# Designing an antibody Fv against Bacillota thioredoxin

Target, thioredoxin from Bacillota: MVNQLTRENFEKVIKENSIVVVEFYSATCKHCKKLEAGIAELSEEAGNEVYFGKVLVSDELALADEYEITSVPTLLYFKDGEIREKSIGFTHKLIIAENIKKL

Starting Fv, numbered sequentially along each chain: VH: QVQLQQSGPRLVRPSQTLSLTCAISGDSLFSEKIRWSWIRQSPSRGLEWLGRTFYIERWRNYYAVSVKSRITVNPDTSRNQFTLQLNSVTPEDTALYYCARAYVYPTLNESVDYWGQGTLVTVSS VL: QSALTQPASVSGSPGQSITISCTGTSSDAGYINYVSWYQQHPDKAPKVLLYDDSNRPSGVSSRFSGSKSGNTASLTISGLQAEDQADYHCSSAGPGGQIVFGGGTKLTVL

The predicted pose of the binder on its target:
Amino acid sequence: MVNQLTRENFEKVIKENSIVVVEFYSATCKHCKKLEAGIAELSEEAGNEVYFGKVLVSDELALADEYEITSVPTLLYFKDGEIREKSIGFTHKLIIAENIKKL
Amino acid sequence: QVQLQQSGPRLVRPSQTLSLTCAISGDSLFSEKIRWSWIRQSPSRGLEWLGRTFYIERWRNYYAVSVKSRITVNPDTSRNQFTLQLNSVTPEDTALYYCARAYVYPTLNESVDYWGQGTLVTVSS
Amino acid sequence: QSALTQPASVSGSPGQSITISCTGTSSDAGYINYVSWYQQHPDKAPKVLLYDDSNRPSGVSSRFSGSKSGNTASLTISGLQAEDQADYHCSSAGPGGQIVFGGGTKLTVL
């Protein structure tokens, strides 16, 4: 399950979960839609070991700025509340899975 | 209609501070999708983005690494203006300086849609 | 030096189509972000032609079009006219949220 994140719950989620993967996206982004299909599959496979979230950049310009997001889609990978990896642009689900494994 | 009107000196001596002002009409400094920017142009370096200021919940500033130690960009909310201060100038800072309004699209692409008229600043003894 | 590479000059005759490239370097993360294109006539401020690689703002002629493939963005000017003689600049996001401009391309209409 991929959860919608906002600045109201973002910090809580990254602090309370060991592994968090967050997509920054826009509503009309075709590359984001392709990426989201792969993320949905991974979220079912990972069970509760990985928290998957997404941020709509048009609603969260401040959050996007604070994390230096300069294009969509962008994935941020958190381990124990800290950013450990970043993927810019479309990223195949197998690469996402490898990045998660290396955290 | 948005207009950007620049003002400031055209001759600055080395080691002094270059100060320029950009007056905005037809828009608000507080527009969250806007970046209030300074860009300069010289024959040797072409167009060179210097920095931006903008308001999202608070004033935020980002500066080019090449000038980060010497630059300040400030809003003046009472006059609907923003300023450039570049300290400790050298002849290499001689350039045509533009203020600019950049719009941030849903893709997060930052693209300049309005430019000031330009101010040629010469740094010379 | 810019992290976006443009040819220094291109030329064409009235009525022809020309293309100007803007290529990111592999040292800049190996891909190119969304690109904007600007036209600049002598002694004038630049004017935006395209944003998001291919989108035209209101008032920009459909003779200007854009595309992007791999690490290279392209501006195409069709039906070349004398007033198209100008400098053309690309821009994109760079490291740390900076904006990077290409070195510029002088278009001569012969």

All structures and outcomes here were predicted computationally, and none was tested in the laboratory.

## The CDR3 loops

The first step swapped S to A at position 111 of VH and A to P at position 93 of VL, and was predicted to impair binding. VL A93 had rested against target T70, which proline only grazed. VH 111 had no lasting contact either way, though its effect could not be separated. The starting Fv remained the working design.

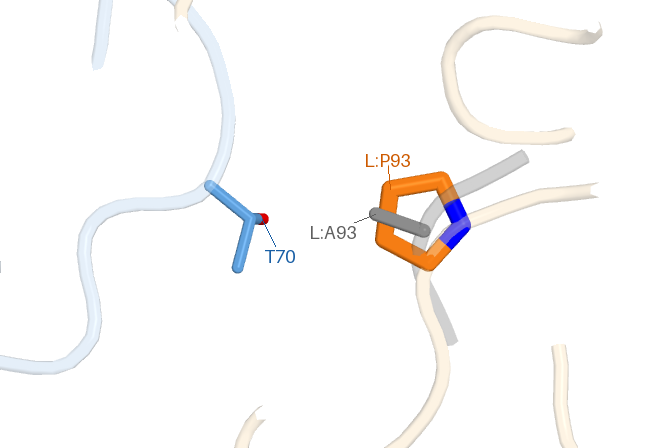
VL A to P at position 93 beside target T70, with the old side chain gray, the new one orange and the target blue. Only one of the repeated predictions is pictured each time, with dashes for its possible hydrogen bonds; the text goes by what most predictions agree on, which may be fewer bonds.

With S to N at position 31 and P to E at position 106, both in VH, the modelled interaction got stronger. VH P106 had only brushed target S26, V57 and V72, whereas glutamate hydrogen-bonded to target T28. That bond was the likelier cause, since VH 31 stayed out of steady contact. Elsewhere, VH E57 gained contact with target A62, and VL Y31 left target I88. Both swaps entered the working design.

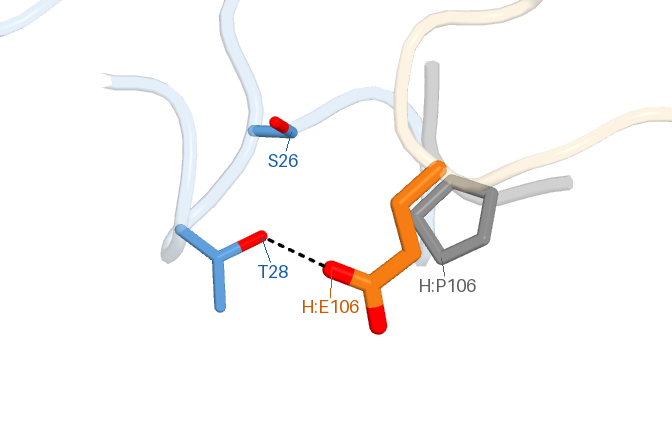
VH P to E at position 106, with target S26 and T28.

## CDR-H2, CDR-H3 and CDR-L1

Swapping E to I at position 57 and R to L at position 60 of VH was predicted to diminish binding sharply. VH E57 had formed a salt bridge with target R7, and VH R60 with target D65. Hydrophobic side chains cannot make such pairs, a plausible explanation, but the variant could not be placed reliably on the target. It was dropped.

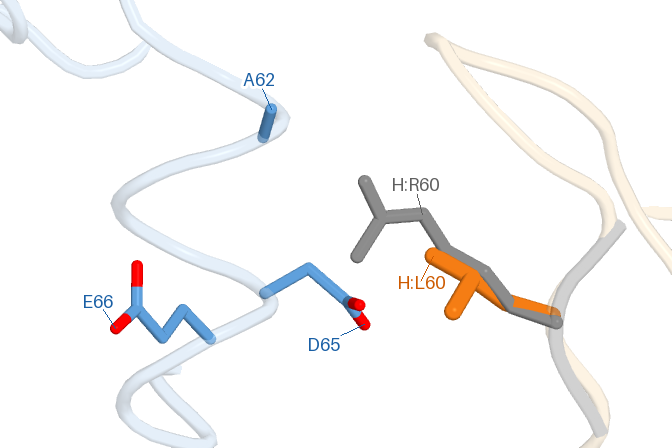
VH R to L at position 60, with target A62, D65 and E66.

Next, L to Y at position 108 of VH and Y to Q at position 31 of VL gave what was expected to be a much weaker binder. VH L108 had nestled among target V57, I69, T70 and V72. Tyrosine reached target L61, A64 and S71 but lost V72, and VL Y34 lost its hydrogen bond to that residue's backbone. VL 31 gave up a faint contact with target F90. Neither swap was kept.

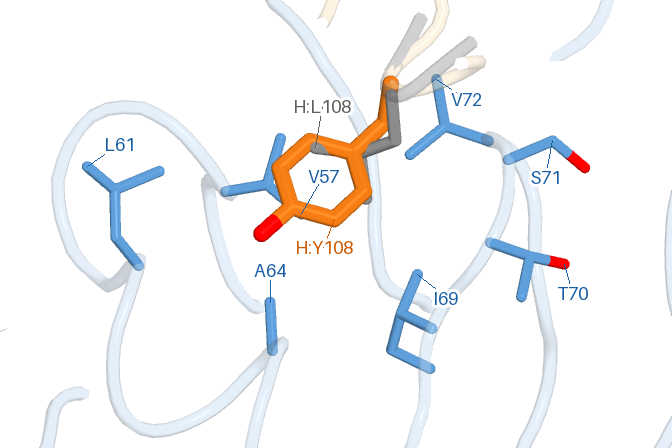
VH L to Y at position 108, with target V57, L61, A64 and I69 to V72.

The step combining I to L at position 56 of VH with I to Y at position 32 of VL was predicted to improve binding. VH L56 lay against target L61 and A62, as isoleucine had, and VL 32 made no steady contact before or after. However, VH L108 regained target S71 and VL Y31 regained target I88, suggesting an indirect improvement in fit. Both swaps were carried forward.

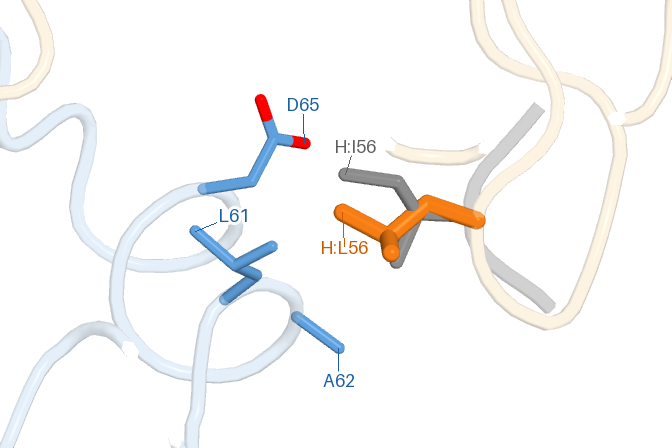
VH I to L at position 56, with target L61, A62 and D65.

The modelled interaction got weaker after Y to Q at position 34 of VL. Tyrosine had leaned on target S71 and hydrogen-bonded to the V72 backbone, while glutamine merely skimmed that loop. The backbone bond between VH T107 and target V72 also vanished, so the ring may have supported its neighbours. New polar contacts with target E66 and T70 apparently did not compensate, and tyrosine stayed.

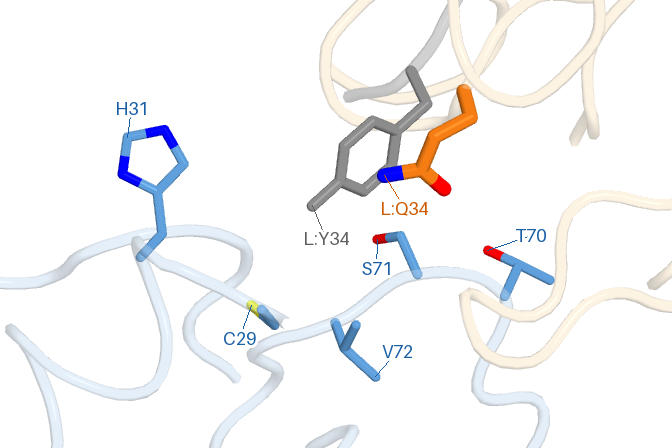
VL Y to Q at position 34, with target T70, S71 and V72.

In VH, F to K at position 54 with E to Y at position 57 was predicted to impair binding severely. Lysine lost the contact that VH F54 had made with target D65, and VH Y62 let go of that residue too. VH Y57 still touched target A62 but could not form the salt bridge to R7. Either loss could have mattered, and the pair was discarded.

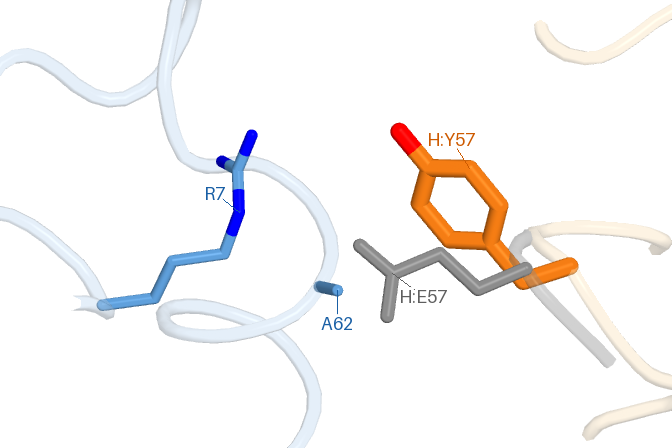
VH E to Y at position 57, with target R7 and A62.

A much weaker binder was expected from L to A at position 56 and L to F at position 108 of VH. The short alanine retained target A62 but not L61, and phenylalanine lost target V72. The Fv also shifted, and the hydrogen bonds from VH E106 to target T28 and VH T107 to target V72 broke. The working design was unchanged.

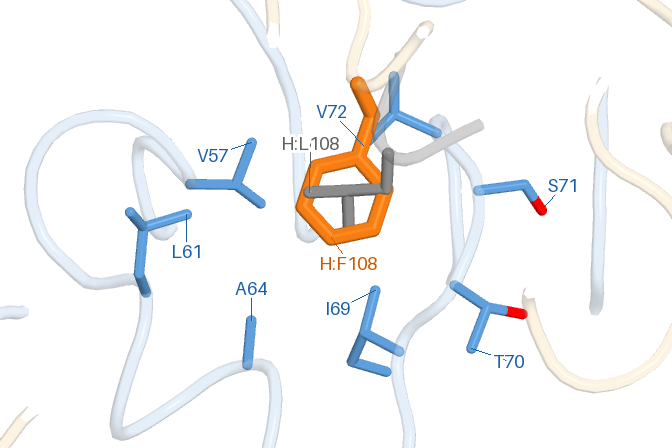
VH L to F at position 108, with target V57, L61, A64 and I69 to V72.

Paired instead with G to E at position 30 of VL, the swap of L to F at position 108 of VH again made the modelled interaction far weaker. The ring spread onto target L61 and A64 and left V72, while VL E30 only grazed target K86 and I88. Wider contact seemed no substitute for leucine's fit, although neither swap was isolated. Both were set aside.

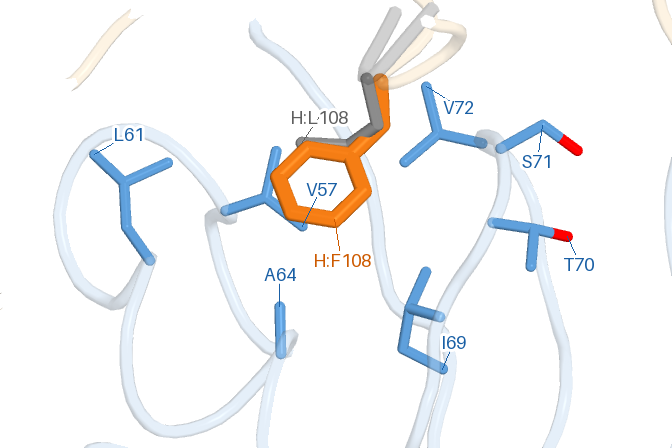
VH L to F at position 108, among target V57, L61, A64 and V72.

## The target's E68 to V72 loop and its surroundings

On its own, G to M at position 97 of VL was predicted to boost binding. Glycine had scarcely reached target T70, whereas methionine lay against target E68, probably covering the nonpolar stem of that glutamate. VH R60 also gained a salt bridge to target E66, though VH L108 lost target S71. The swap joined the working design.

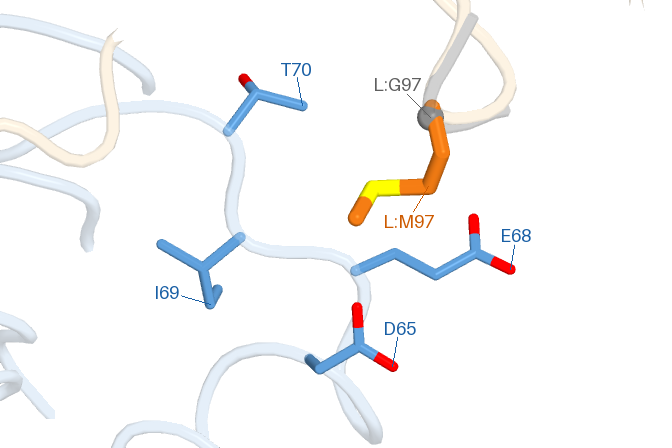
VL G to M at position 97, with target D65, E68, I69 and T70.

The modelled interaction became far weaker with L to G at position 108 of VH. Leucine's contacts with target V57, I69, T70 and V72 shrank to a glancing touch on T70. This lone swap gave the clearest sign that the largely hydrophobic patch needed filling, and leucine was retained.

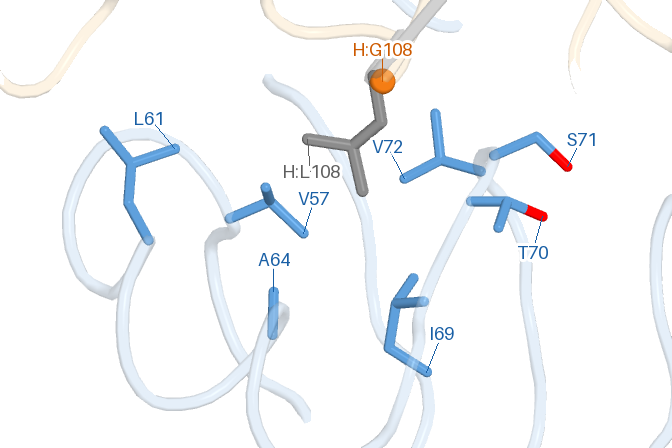
VH L to G at position 108, with target V57 and I69 to V72.

The VL swaps Y to L at position 31 and M to I at position 97 were together predicted to diminish binding. Isoleucine preserved the contact with target E68, but leucine lost tyrosine's hold on target I88. That made VL 31 the likelier cause, and neither swap was adopted.

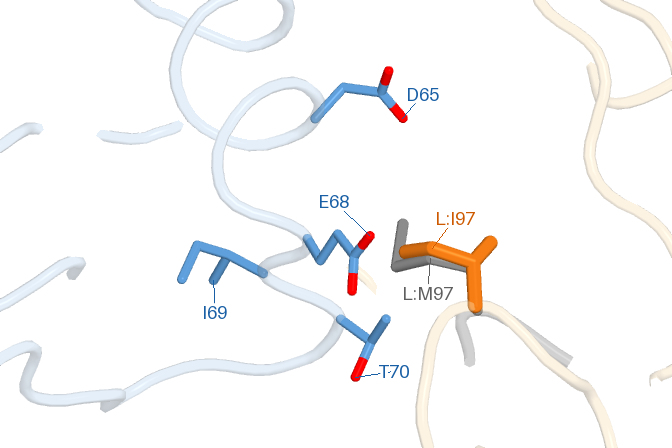
VL M to I at position 97, with target D65, E68, I69 and T70.

With L to V at position 108 of VH and Y to V at position 34 of VL, the Fv was expected to be a far weaker binder. VH V108 still met target V57, I69 and T70 but not V72, and VL V34 made no steady contact. The hydrogen bonds from VL 34 and VH T107 to the target V72 backbone disappeared. Valine was probably too short in these places, and the pair was rejected.

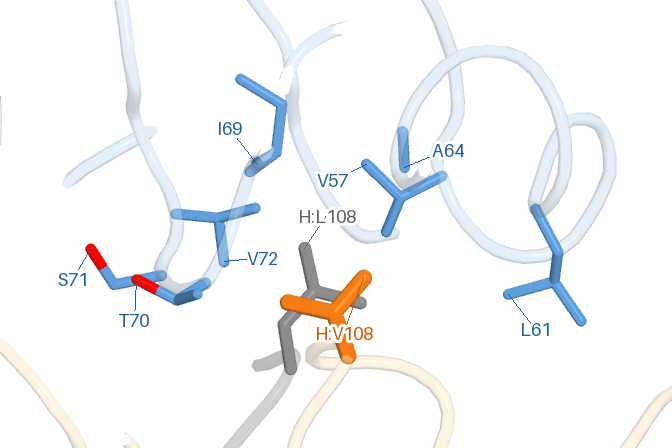
VH L to V at position 108, with target V57 and I69 to V72.

## CDR-L1 and the neighbouring CDR3 loops

Swapping G to L at position 30 of VL was predicted to impair binding. Glycine had brushed target I88, but leucine found no stable partner. VL Y32 took over target I88 from VL Y31, VL N33 moved its hydrogen bond from target S71 to T70, and VH T107 lost its bond to target V72. Glycine may have allowed a better loop shape, and it stayed.

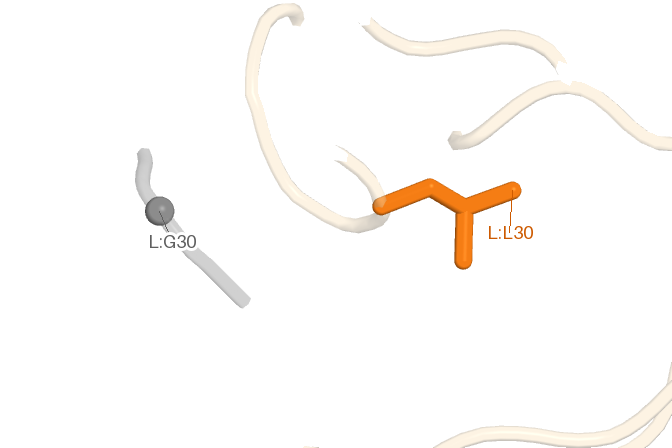
VL G to L at position 30, with the old binder laid onto the new pose and no target residue near enough to draw.

The modelled interaction weakened with L to Y at position 108 of VH plus G to N at position 30 of VL. Tyrosine again traded target V72 for L61, A64 and S71, while asparagine only skimmed target K86 and I88. VH E57 was relieved of a close like charge, target E66, but VH R60 lost its salt bridge to that same residue. The swaps were not kept.

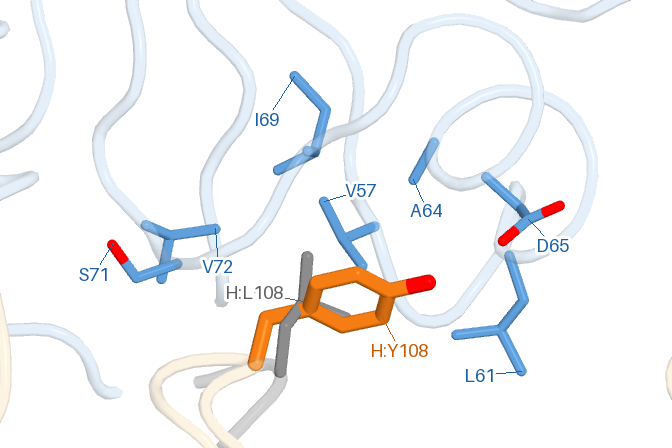
VH L to Y at position 108, with target V57, L61, A64, S71 and V72.

E to H at position 106 of VH was predicted to diminish binding greatly. The hydrogen bond to target T28 disappeared, and the Fv shifted, leaving histidine faintly touching target E45. VH F54 lost target D65 and VH R60 lost target E66, suggesting that residue 106 influenced how the whole binder sat. Glutamate remained.

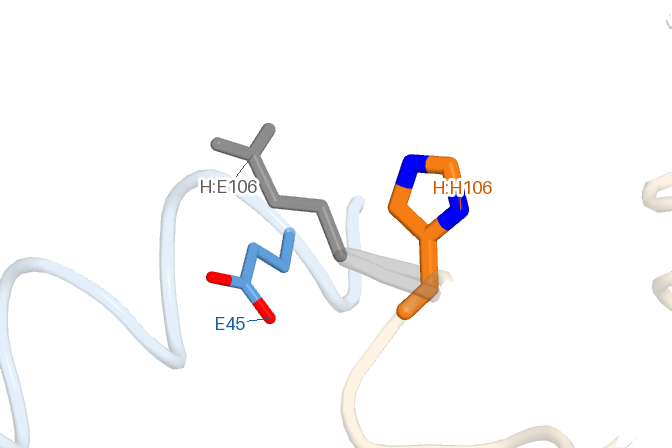
VH E to H at position 106, with target E45 and the old binder laid onto the new pose.

After A to Y at position 93 of VL, a weaker binder was expected. Both side chains rested on target T70, so the contacts did not explain the result. Alanine was kept.

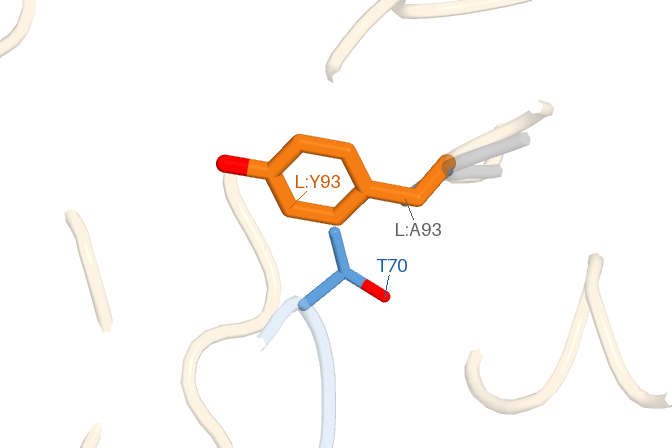
VL A to Y at position 93, with target T70.

## The whole interface

The best design carried VH N31, L56 and E106 with VL Y32 and M97. Its interface was modelled with confidence, and it was expected to be a much stronger binder than the starting Fv.

Final Fv: VH: QVQLQQSGPRLVRPSQTLSLTCAISGDSLFNEKIRWSWIRQSPSRGLEWLGRTFYLERWRNYYAVSVKSRITVNPDTSRNQFTLQLNSVTPEDTALYYCARAYVYETLNESVDYWGQGTLVTVSS VL: QSALTQPASVSGSPGQSITISCTGTSSDAGYYNYVSWYQQHPDKAPKVLLYDDSNRPSGVSSRFSGSKSGNTASLTISGLQAEDQADYHCSSAGPGMQIVFGGGTKLTVL

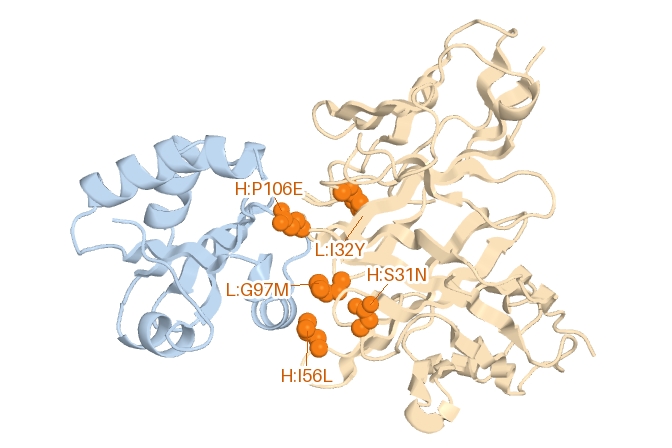
The final complex, with the target pale blue, the binder pale orange and side chains that differ from the start as orange spheres.

The predictions favored a close grip around target V72: leucine at VH 108, a backbone hydrogen bond from VH T107 and tyrosine at VL 34. Every replacement at VH 108, larger or smaller, lost its packing against target V72 and was part of a design with weaker predicted binding, though only glycine was tried alone.

Along target L61 to E66, they favored leucine at VH 56, aromatic rings at VH 54 and 62, and complementary charges, with VH R60 facing target D65 and E66 and VH E57 facing nearby target R7. Around this core they preferred glutamate at VH 106 for target T28, a long nonpolar side chain at VL 97 for target E68, and tyrosine at VL 31 for target I88. They disfavored designs that removed the CDR-H2 charges, put histidine at VH 106 or enlarged the small residues at VL 30 and 93.